# Minibinder design against archaeal Hjc

The target was the archaeal Holliday junction resolvase (Hjc) from Methanoregulaceae.

Target sequence: MMQSDTPMHDPRGDRTRARNAEHEAREDLRRRGYTVLRSCETDAPVHLVAWMLTRGTLFIRVVTTRRVIAGAADVATLWREDVERLRSVSAPVGCEVHLWVSTDRKGWHRYRVLPGGIAEAEV

Starting minibinder, the first parent: VNFSEDEPLSPEEMVKEMPKEIRKEIDSAQKKLDPSDPRYKELEELNDKLDDLKDAFYKLLSKAQ

Modelled complex:
């Protein structure tokens, strides 16, 4: 017996949106001058590695949401486990670990993950 | 040319390829810099760190955690 016909949480739709968001992020990074590699490992902490000599190396995890994101506190709550995974790895000098959040309206909220928390990222 | 930027890579391939690509860019940039330029030294330090930090990079690129 189905309780709801409306798919609020469709795993195949979520994976497609996540892959589309990764593609969009890669294209944006390439337009900014980054060289980008994409990981085939969907369960890995990061999905993209991007580098540019004047900016260094970015390790990027991409997530998607239908929610309105008001700021870093929302992100830290909604993706607490993701942030904890990313925080646990000390970034080498010249490297940054990022969490990028794509919303339904093609907006992006980009955060740098630091041992102490998250902050808005510069890209 | 056969290498495609659209094709996803395994963690092992990324750890191998990423340092190689960065070193190519470092080499190209250093040809244009005087060795006394601070950016030259910063590029050398990045290059040295990549070899030392492959295990950290692998952890970020794989699910082995």
């Amino acid at each position: 017996m189905m309780q709801s016909d409306t798919p609020m949480h469709d795993p195949r739709g979520d994976r497609t949106r996540a892959r589309n968001a990764e593609h969009e992020a890669r294209e944006d990074l390439r337009r900014r001058g980054y060289t980008v590699l994409r990981s085939c490992e969907t369960d890995a902490p990061v999905h993209l590695v991007a580098w540019m000599l004047t900016r260094g190396t970015l390790f990027i995890r991409v997530v998607t949401t239908r929610r309105v994101i008001a700021g870093a506190a929302d992100v830290a709550t909604l993706w607490r486990e993701d942030v904890e995974r990313l925080r646990s790895v000390s970034a080498p000098v010249g490297c940054e670990v990022h969490l990028w959040v794509s919303t339904d309206r093609k907006g992006w909220h980009r955060y740098r993950v630091l041992p102490g928390g998250i902050a808005e990222a510069e890209v | 040319v056969n290498f495609s930027e659209d094709e996803p890579l395994s963690p092992e391939e990324m750890v191998k390829e990423m340092p190689k690509e960065i070193r190519k860019e470092i080499d190209s940039a250093q040809k244009k810099l005087d060795p006394s330029d601070p950016r030259y030294k910063e590029l050398e330090e990045l290059n040295d760190k990549l070899d030392d930090l492959k295990d950290a990079f692998y952890k970020l690129l794989s699910k082995a955690q």

Every structure and binding outcome described here was computed, not measured.

1. L60K changed a leucine in binder helix 2 that lay against target V46, F59 and V89 and shared a backbone hydrogen bond with V46. This candidate was expected to bind more weakly than the parent and was dropped. It could not be placed reliably on the target, probably because a charged lysine suited that nonpolar patch poorly.

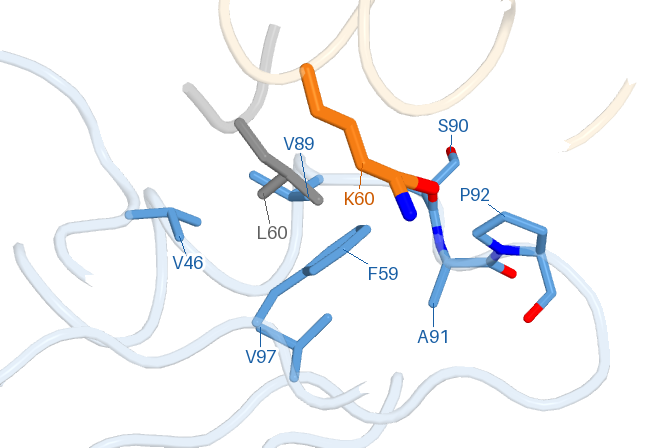
L60K is shown near target V46, F59 and V89, with the old side chain gray, the new one orange and target residues blue. In every panel, a dashed line is a polar contact in that particular model; the text counts only contacts that most of the models share.

2. Q65R replaced the binder's last residue, which had no stable contact with the target. With it in place, the target was predicted to be engaged about as well as by the parent, which was retained. The arginine found no lasting partner either, so its charge probably added little.

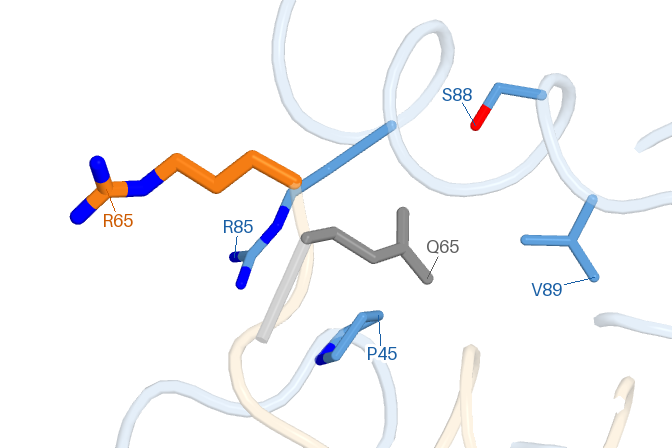
Q65R is shown with target P45, R85, S88 and V89.

3. E25V changed a helix 1 glutamate that hydrogen-bonded to target T35 and W51 and rested on W51 and L53. Modelled binding was about as strong as in the parent, and the change was not kept. Valine still touched W51 but lost the hydrogen bonds, and binder D6 lost its backbone bond to target R38. New contacts may have compensated: binder M18 reached target T35 and A50, and binder A56 reached target F59.

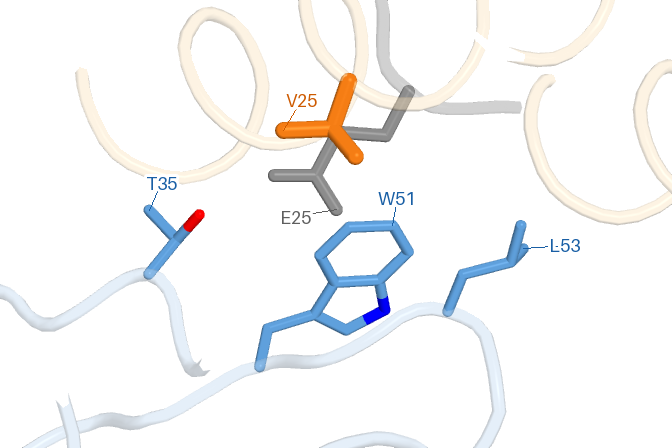
E25V is shown with target T35, W51 and L53.

4. S62L and Q65F made the binder's C-terminal end more hydrophobic. S62 in helix 2 had grazed target E41, A44 and P45, while Q65 had no steady partner. The candidate was expected to bind more weakly than the parent and was discarded. No dependable bound structure emerged. Leucine may have crowded the target loop, but the two changes were not separated.

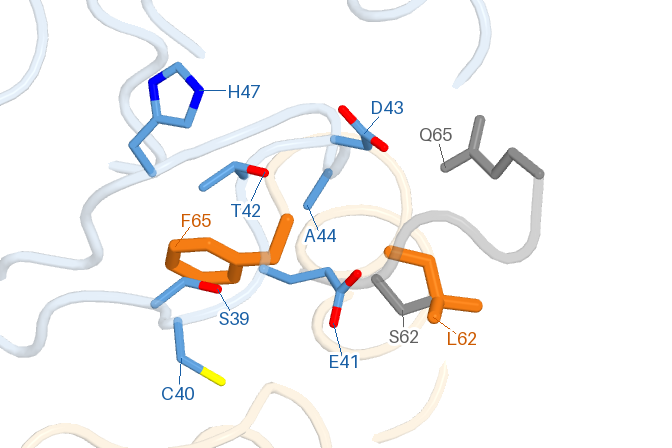
S62L and Q65F are overlaid on the parent's pose near target E41, D43 and A44.

5. L9W, E21Y and A56K came together. L9, in the binder's N-terminal loop, had touched target L37 and paired its backbone with R38 and C40. Binder E21 in helix 1 had brushed target W51, and A56 in helix 2 had no stable contact. Predicted engagement was worse than with the parent, which stayed. The binding position was uncertain. Tryptophan's bulk could have disturbed the backbone pairing, though either other change could have been responsible.

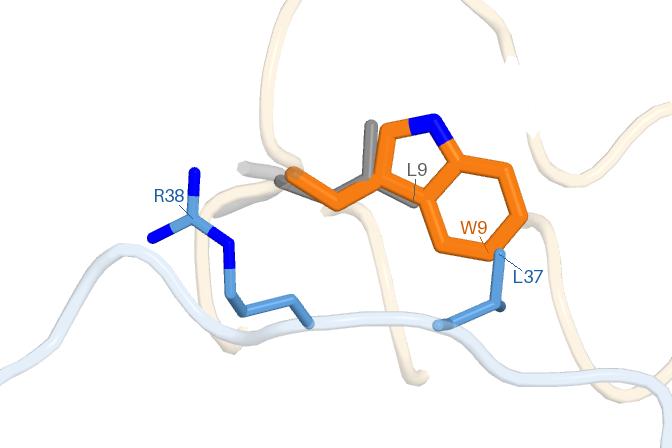
L9W is overlaid on the parent's pose beside target L37 and R38.

6. E5D shortened a binder loop residue that lay against target R30, formed a salt bridge with it and made a backbone hydrogen bond to R26. Computed binding was about as strong as in the parent, so E5 remained. Aspartate only skimmed R30, and binder K63 stopped packing against target E41, suggesting that these contacts were dispensable.

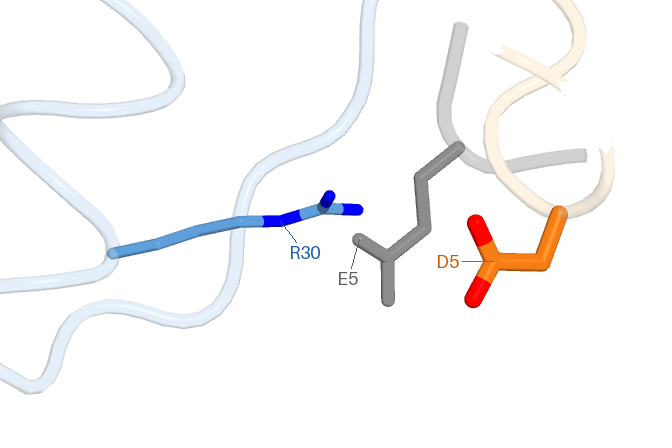
E5D is shown beside target R30, with the parent overlaid on the new pose.

7. A56S added a hydroxyl at a helix 2 position without a steady target partner. The candidate was expected to bind about as tightly as the parent and was not adopted. Serine met target P92 while binder L61 lost target V46, possibly an even trade.

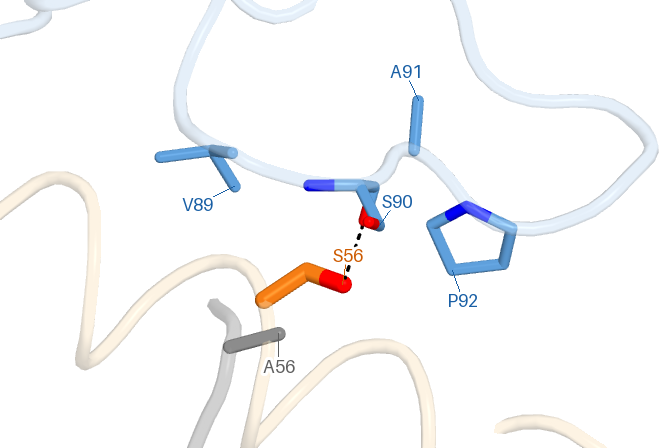
A56S is shown with target V89, S90, A91 and P92.

8. E5F and M18R replaced the loop glutamate that engaged target R26 and R30 and a helix 1 methionine seated on target L37, V49 and W51. With both in place, the target was predicted to be engaged worse than by the parent, and neither was kept. No reliable complex was obtained. Putting arginine's charge on a hydrophobic surface was a plausible cause, although it was not tested alone.

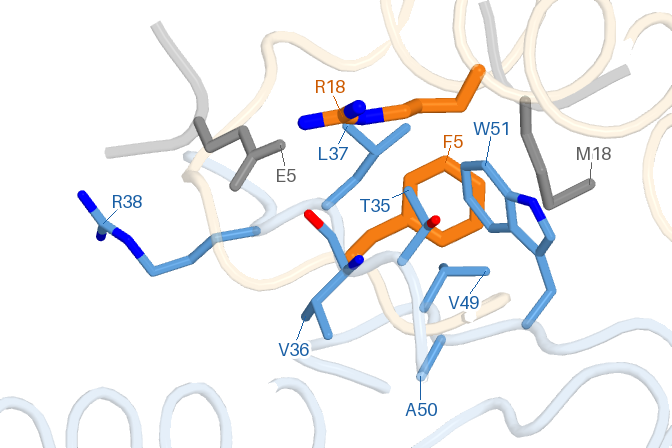
M18R and E5F are overlaid on the parent's pose, with target L37, V49 and W51 drawn.

9. P11N changed a proline at the start of helix 1 that rested on target E41. Modelled binding was weaker than in the parent, so proline stayed. The candidate had no trustworthy placement, leaving no contacts to explain the loss. Asparagine may have fitted this helix start poorly.

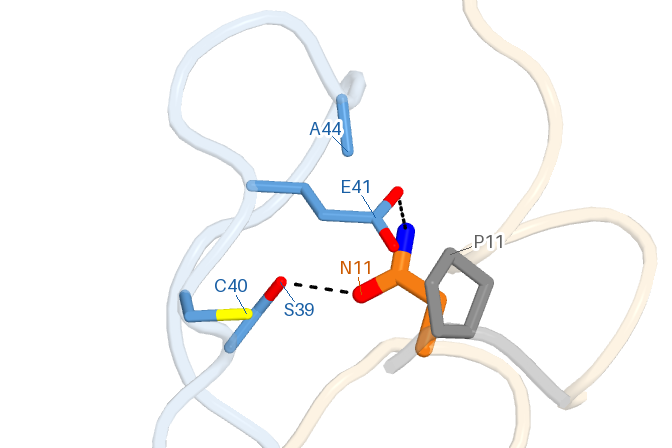
P11N is shown with target S39, C40, E41 and A44.

10. P8Y, E17R and L43E changed a loop proline lying on target R38 and C40, a helix 1 glutamate grazing target L37, and a helix 2 leucine touching target L53. The candidate was expected to bind about as tightly as the parent, which was retained. Tyrosine kept proline's partners, reached target R19 and hydrogen-bonded to R38, while arginine settled against L37. Binder L53 and A56 also gained contact with target F59. Losses may have offset this: binder E43 had no steady partner, M18 left target W51, and D6 lost its backbone bond to target R38.

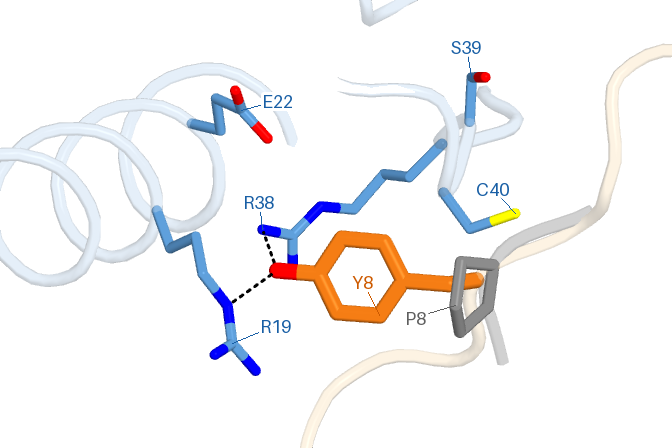
P8Y is shown with target R19, R38 and C40.

11. E17Q removed the charge from the helix 1 glutamate that lightly touched target L37. With it in place, the target was predicted to be engaged better, and this candidate became the parent. Glutamine still only grazed L37, while binder L60 gained target V97 and binder L61 lost target V46. These contacts did not clearly explain the gain, though a neutral amide may have been easier to accommodate beside a hydrophobic patch.

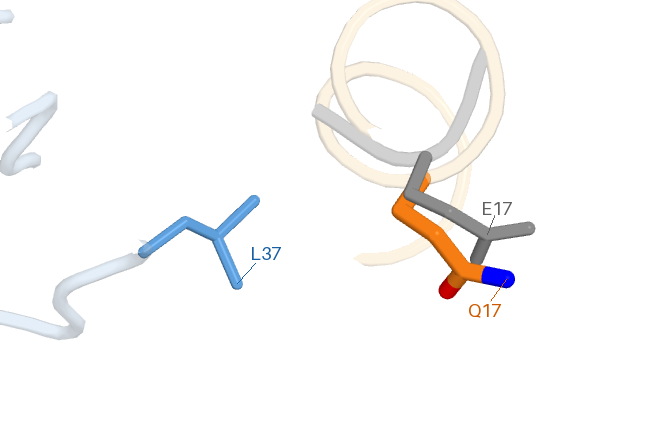
E17Q is shown beside target L37.

12. D6Y, M18T and E25N altered the N-terminal loop and helix 1. In the new parent, D6 formed a salt bridge with target R26 and a backbone hydrogen bond to R38. M18 lay on target V49, W51 and F59, and E25 hydrogen-bonded to target T35 and W51. Computed binding was far weaker than in the parent, and the candidate was dropped. It had no reliable bound arrangement. Removing an acid and shortening two contacting side chains probably disrupted several anchors, with individual shares unknown.

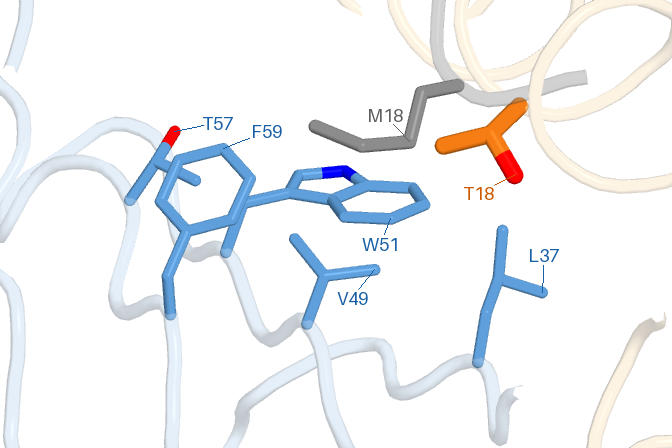
M18T is overlaid on the parent's pose near target V49, W51 and F59.

13. I26V, K59I and L61G spanned both helices. I26 in helix 1 had touched target L53. In helix 2, K59 had skimmed target P45 and V89, and L61 had rested on target F59. The candidate was expected to bind far more weakly than the parent and was set aside. It could not be positioned with confidence. Glycine removes nonpolar surface and tends to destabilize helices, making L61G a reasonable but unproven suspect.

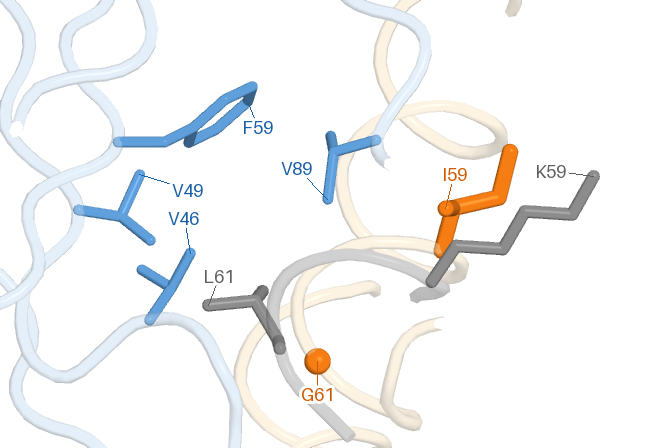
L61G and K59I are shown with target V46, V49, F59 and V89.

14. E25Q neutralized the helix 1 glutamate that hydrogen-bonded to target T35 and W51 and lay against W51 and L53. Predicted engagement was better than with the parent, and the change was carried forward. Glutamine kept both hydrogen bonds and the L53 contact. It probably helped by preserving those bonds without a charge near nonpolar residues. Valine, which removed charge and bonds together, had only broken even.

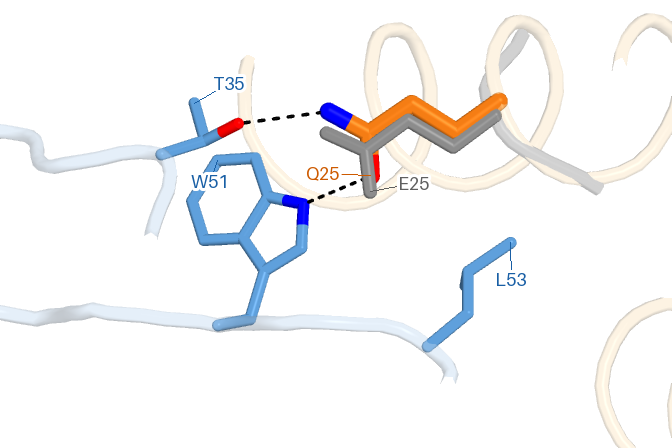
E25Q is shown with target T35, W51 and L53.

15. E5P and L60V replaced the loop glutamate salt-bridged to target R30 and the helix 2 leucine on target F59 and V89. Modelled binding was stronger than in the parent, and both changes were kept. Proline touched target L37 and made a backbone hydrogen bond to R26, while valine retained leucine's partners. Binder S4 gained contact with target R30 and hydrogen bonds to R26 and the V36 backbone. A stiffer loop may have fitted better, but neither change was isolated.

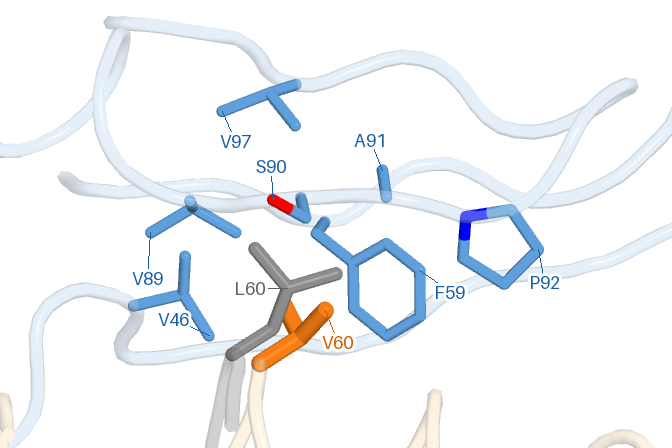
L60V is shown with target F59, V89 and A91.

16. S10T, P11S and K63G came next. S10, just before helix 1, had brushed target C40, P11 had rested on target E41, and K63 in the binder's tail had touched target D43. The candidate was expected to bind more tightly than the parent and replaced it. Threonine packed against C40, serine hydrogen-bonded to E41 through both backbone and side chain, and glycine grazed target P45. Binder S4 lost its bond to target R26 and its packing against R30. Serine's short hydroxyl side chain may have suited this helix start where asparagine had not, although the gain belonged to the three changes jointly.

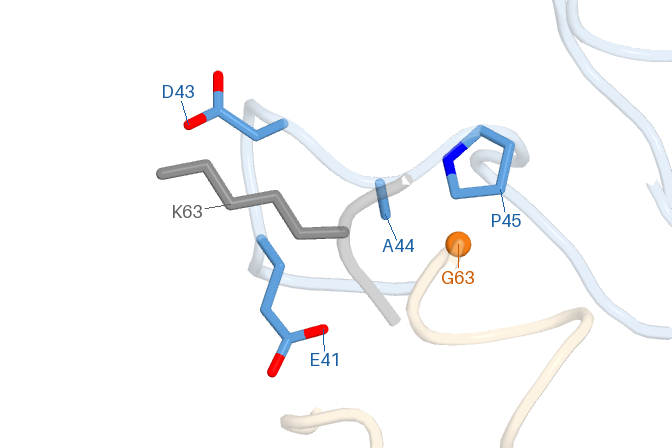
K63G is shown with target E41, D43, A44 and P45.

17. E21Q, D27K and S36G changed a helix 1 glutamate lying on target W51 and two residues without stable target contacts, in helix 1 and the following loop. The target was predicted to be engaged about as well as by the parent, which stayed. Glutamine kept the W51 contact, the other two still had no steady partners, and binder P5 lost target L37. Charge at position 21 seemed to matter little in this combination.

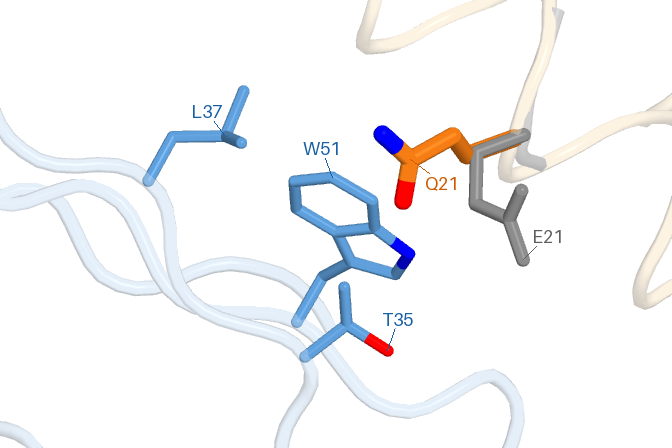
E21Q is shown with target T35, L37 and W51.

18. I22E, Q25R and A56E introduced charges into both helices. I22 had rested on target W51, Q25 had hydrogen-bonded to target T35 and W51 and touched L53, and A56 had met target P92. Computed binding was far weaker than in the parent, and the candidate was rejected. The glutamates still touched W51 and P92, but arginine only grazed T35, and binder F3 lost target L37. The missing hydrogen bonds and the charges against nonpolar rings were both plausible causes.

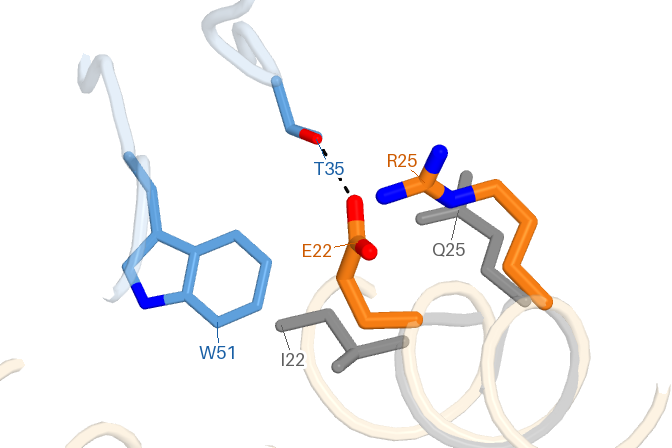
Q25R and I22E are shown near target T35 and W51, with the parent overlaid on the new pose.

The best design overall was candidate 16, carrying E5P, S10T, P11S, E17Q, E25Q, L60V and K63G. It was predicted to bind far better than the starting design, with a confidently modelled interface.

Final sequence: VNFSPDEPLTSEEMVKQMPKEIRKQIDSAQKKLDPSDPRYKELEELNDKLDDLKDAFYKVLSGAQ

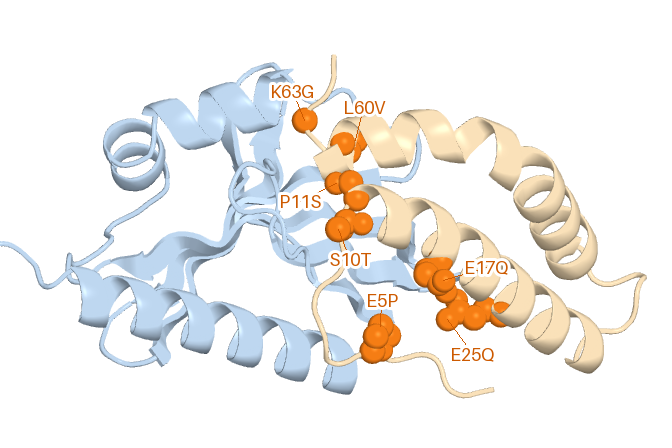
The final complex is shown with the target pale blue, the binder pale orange and side chains that differ from the start as orange spheres.

The predictions favored a binder whose N-terminal loop followed target residues 37 to 41. Binder L9 paired its backbone with target R38 and C40, flanked by binder P8 and T10. An acid at binder position 6 bridged target R26 and R30, and a serine at 11 hydrogen-bonded to target E41. Position 5 did not need its acid and accepted proline.

On the helices, the predictions favored nonpolar side chains. Binder M14, M18, I22 and I26 covered target L37, V49, W51 and L53, while binder L53, A56, F57, V60 and L61 covered the patch around target F59, V89 and P92. Neutral glutamine was preferred to glutamate at binder positions 17 and 25, the latter hydrogen-bonding to target T35 and W51.

The predictions argued most directly against lysine at binder position 60 and asparagine at 11. Less certainly, because the changes came in groups, they disfavored charges at 18, 22 and 56, arginine at 25, smaller residues at 18 and 61, and bulky replacements at 6, 9 and 62.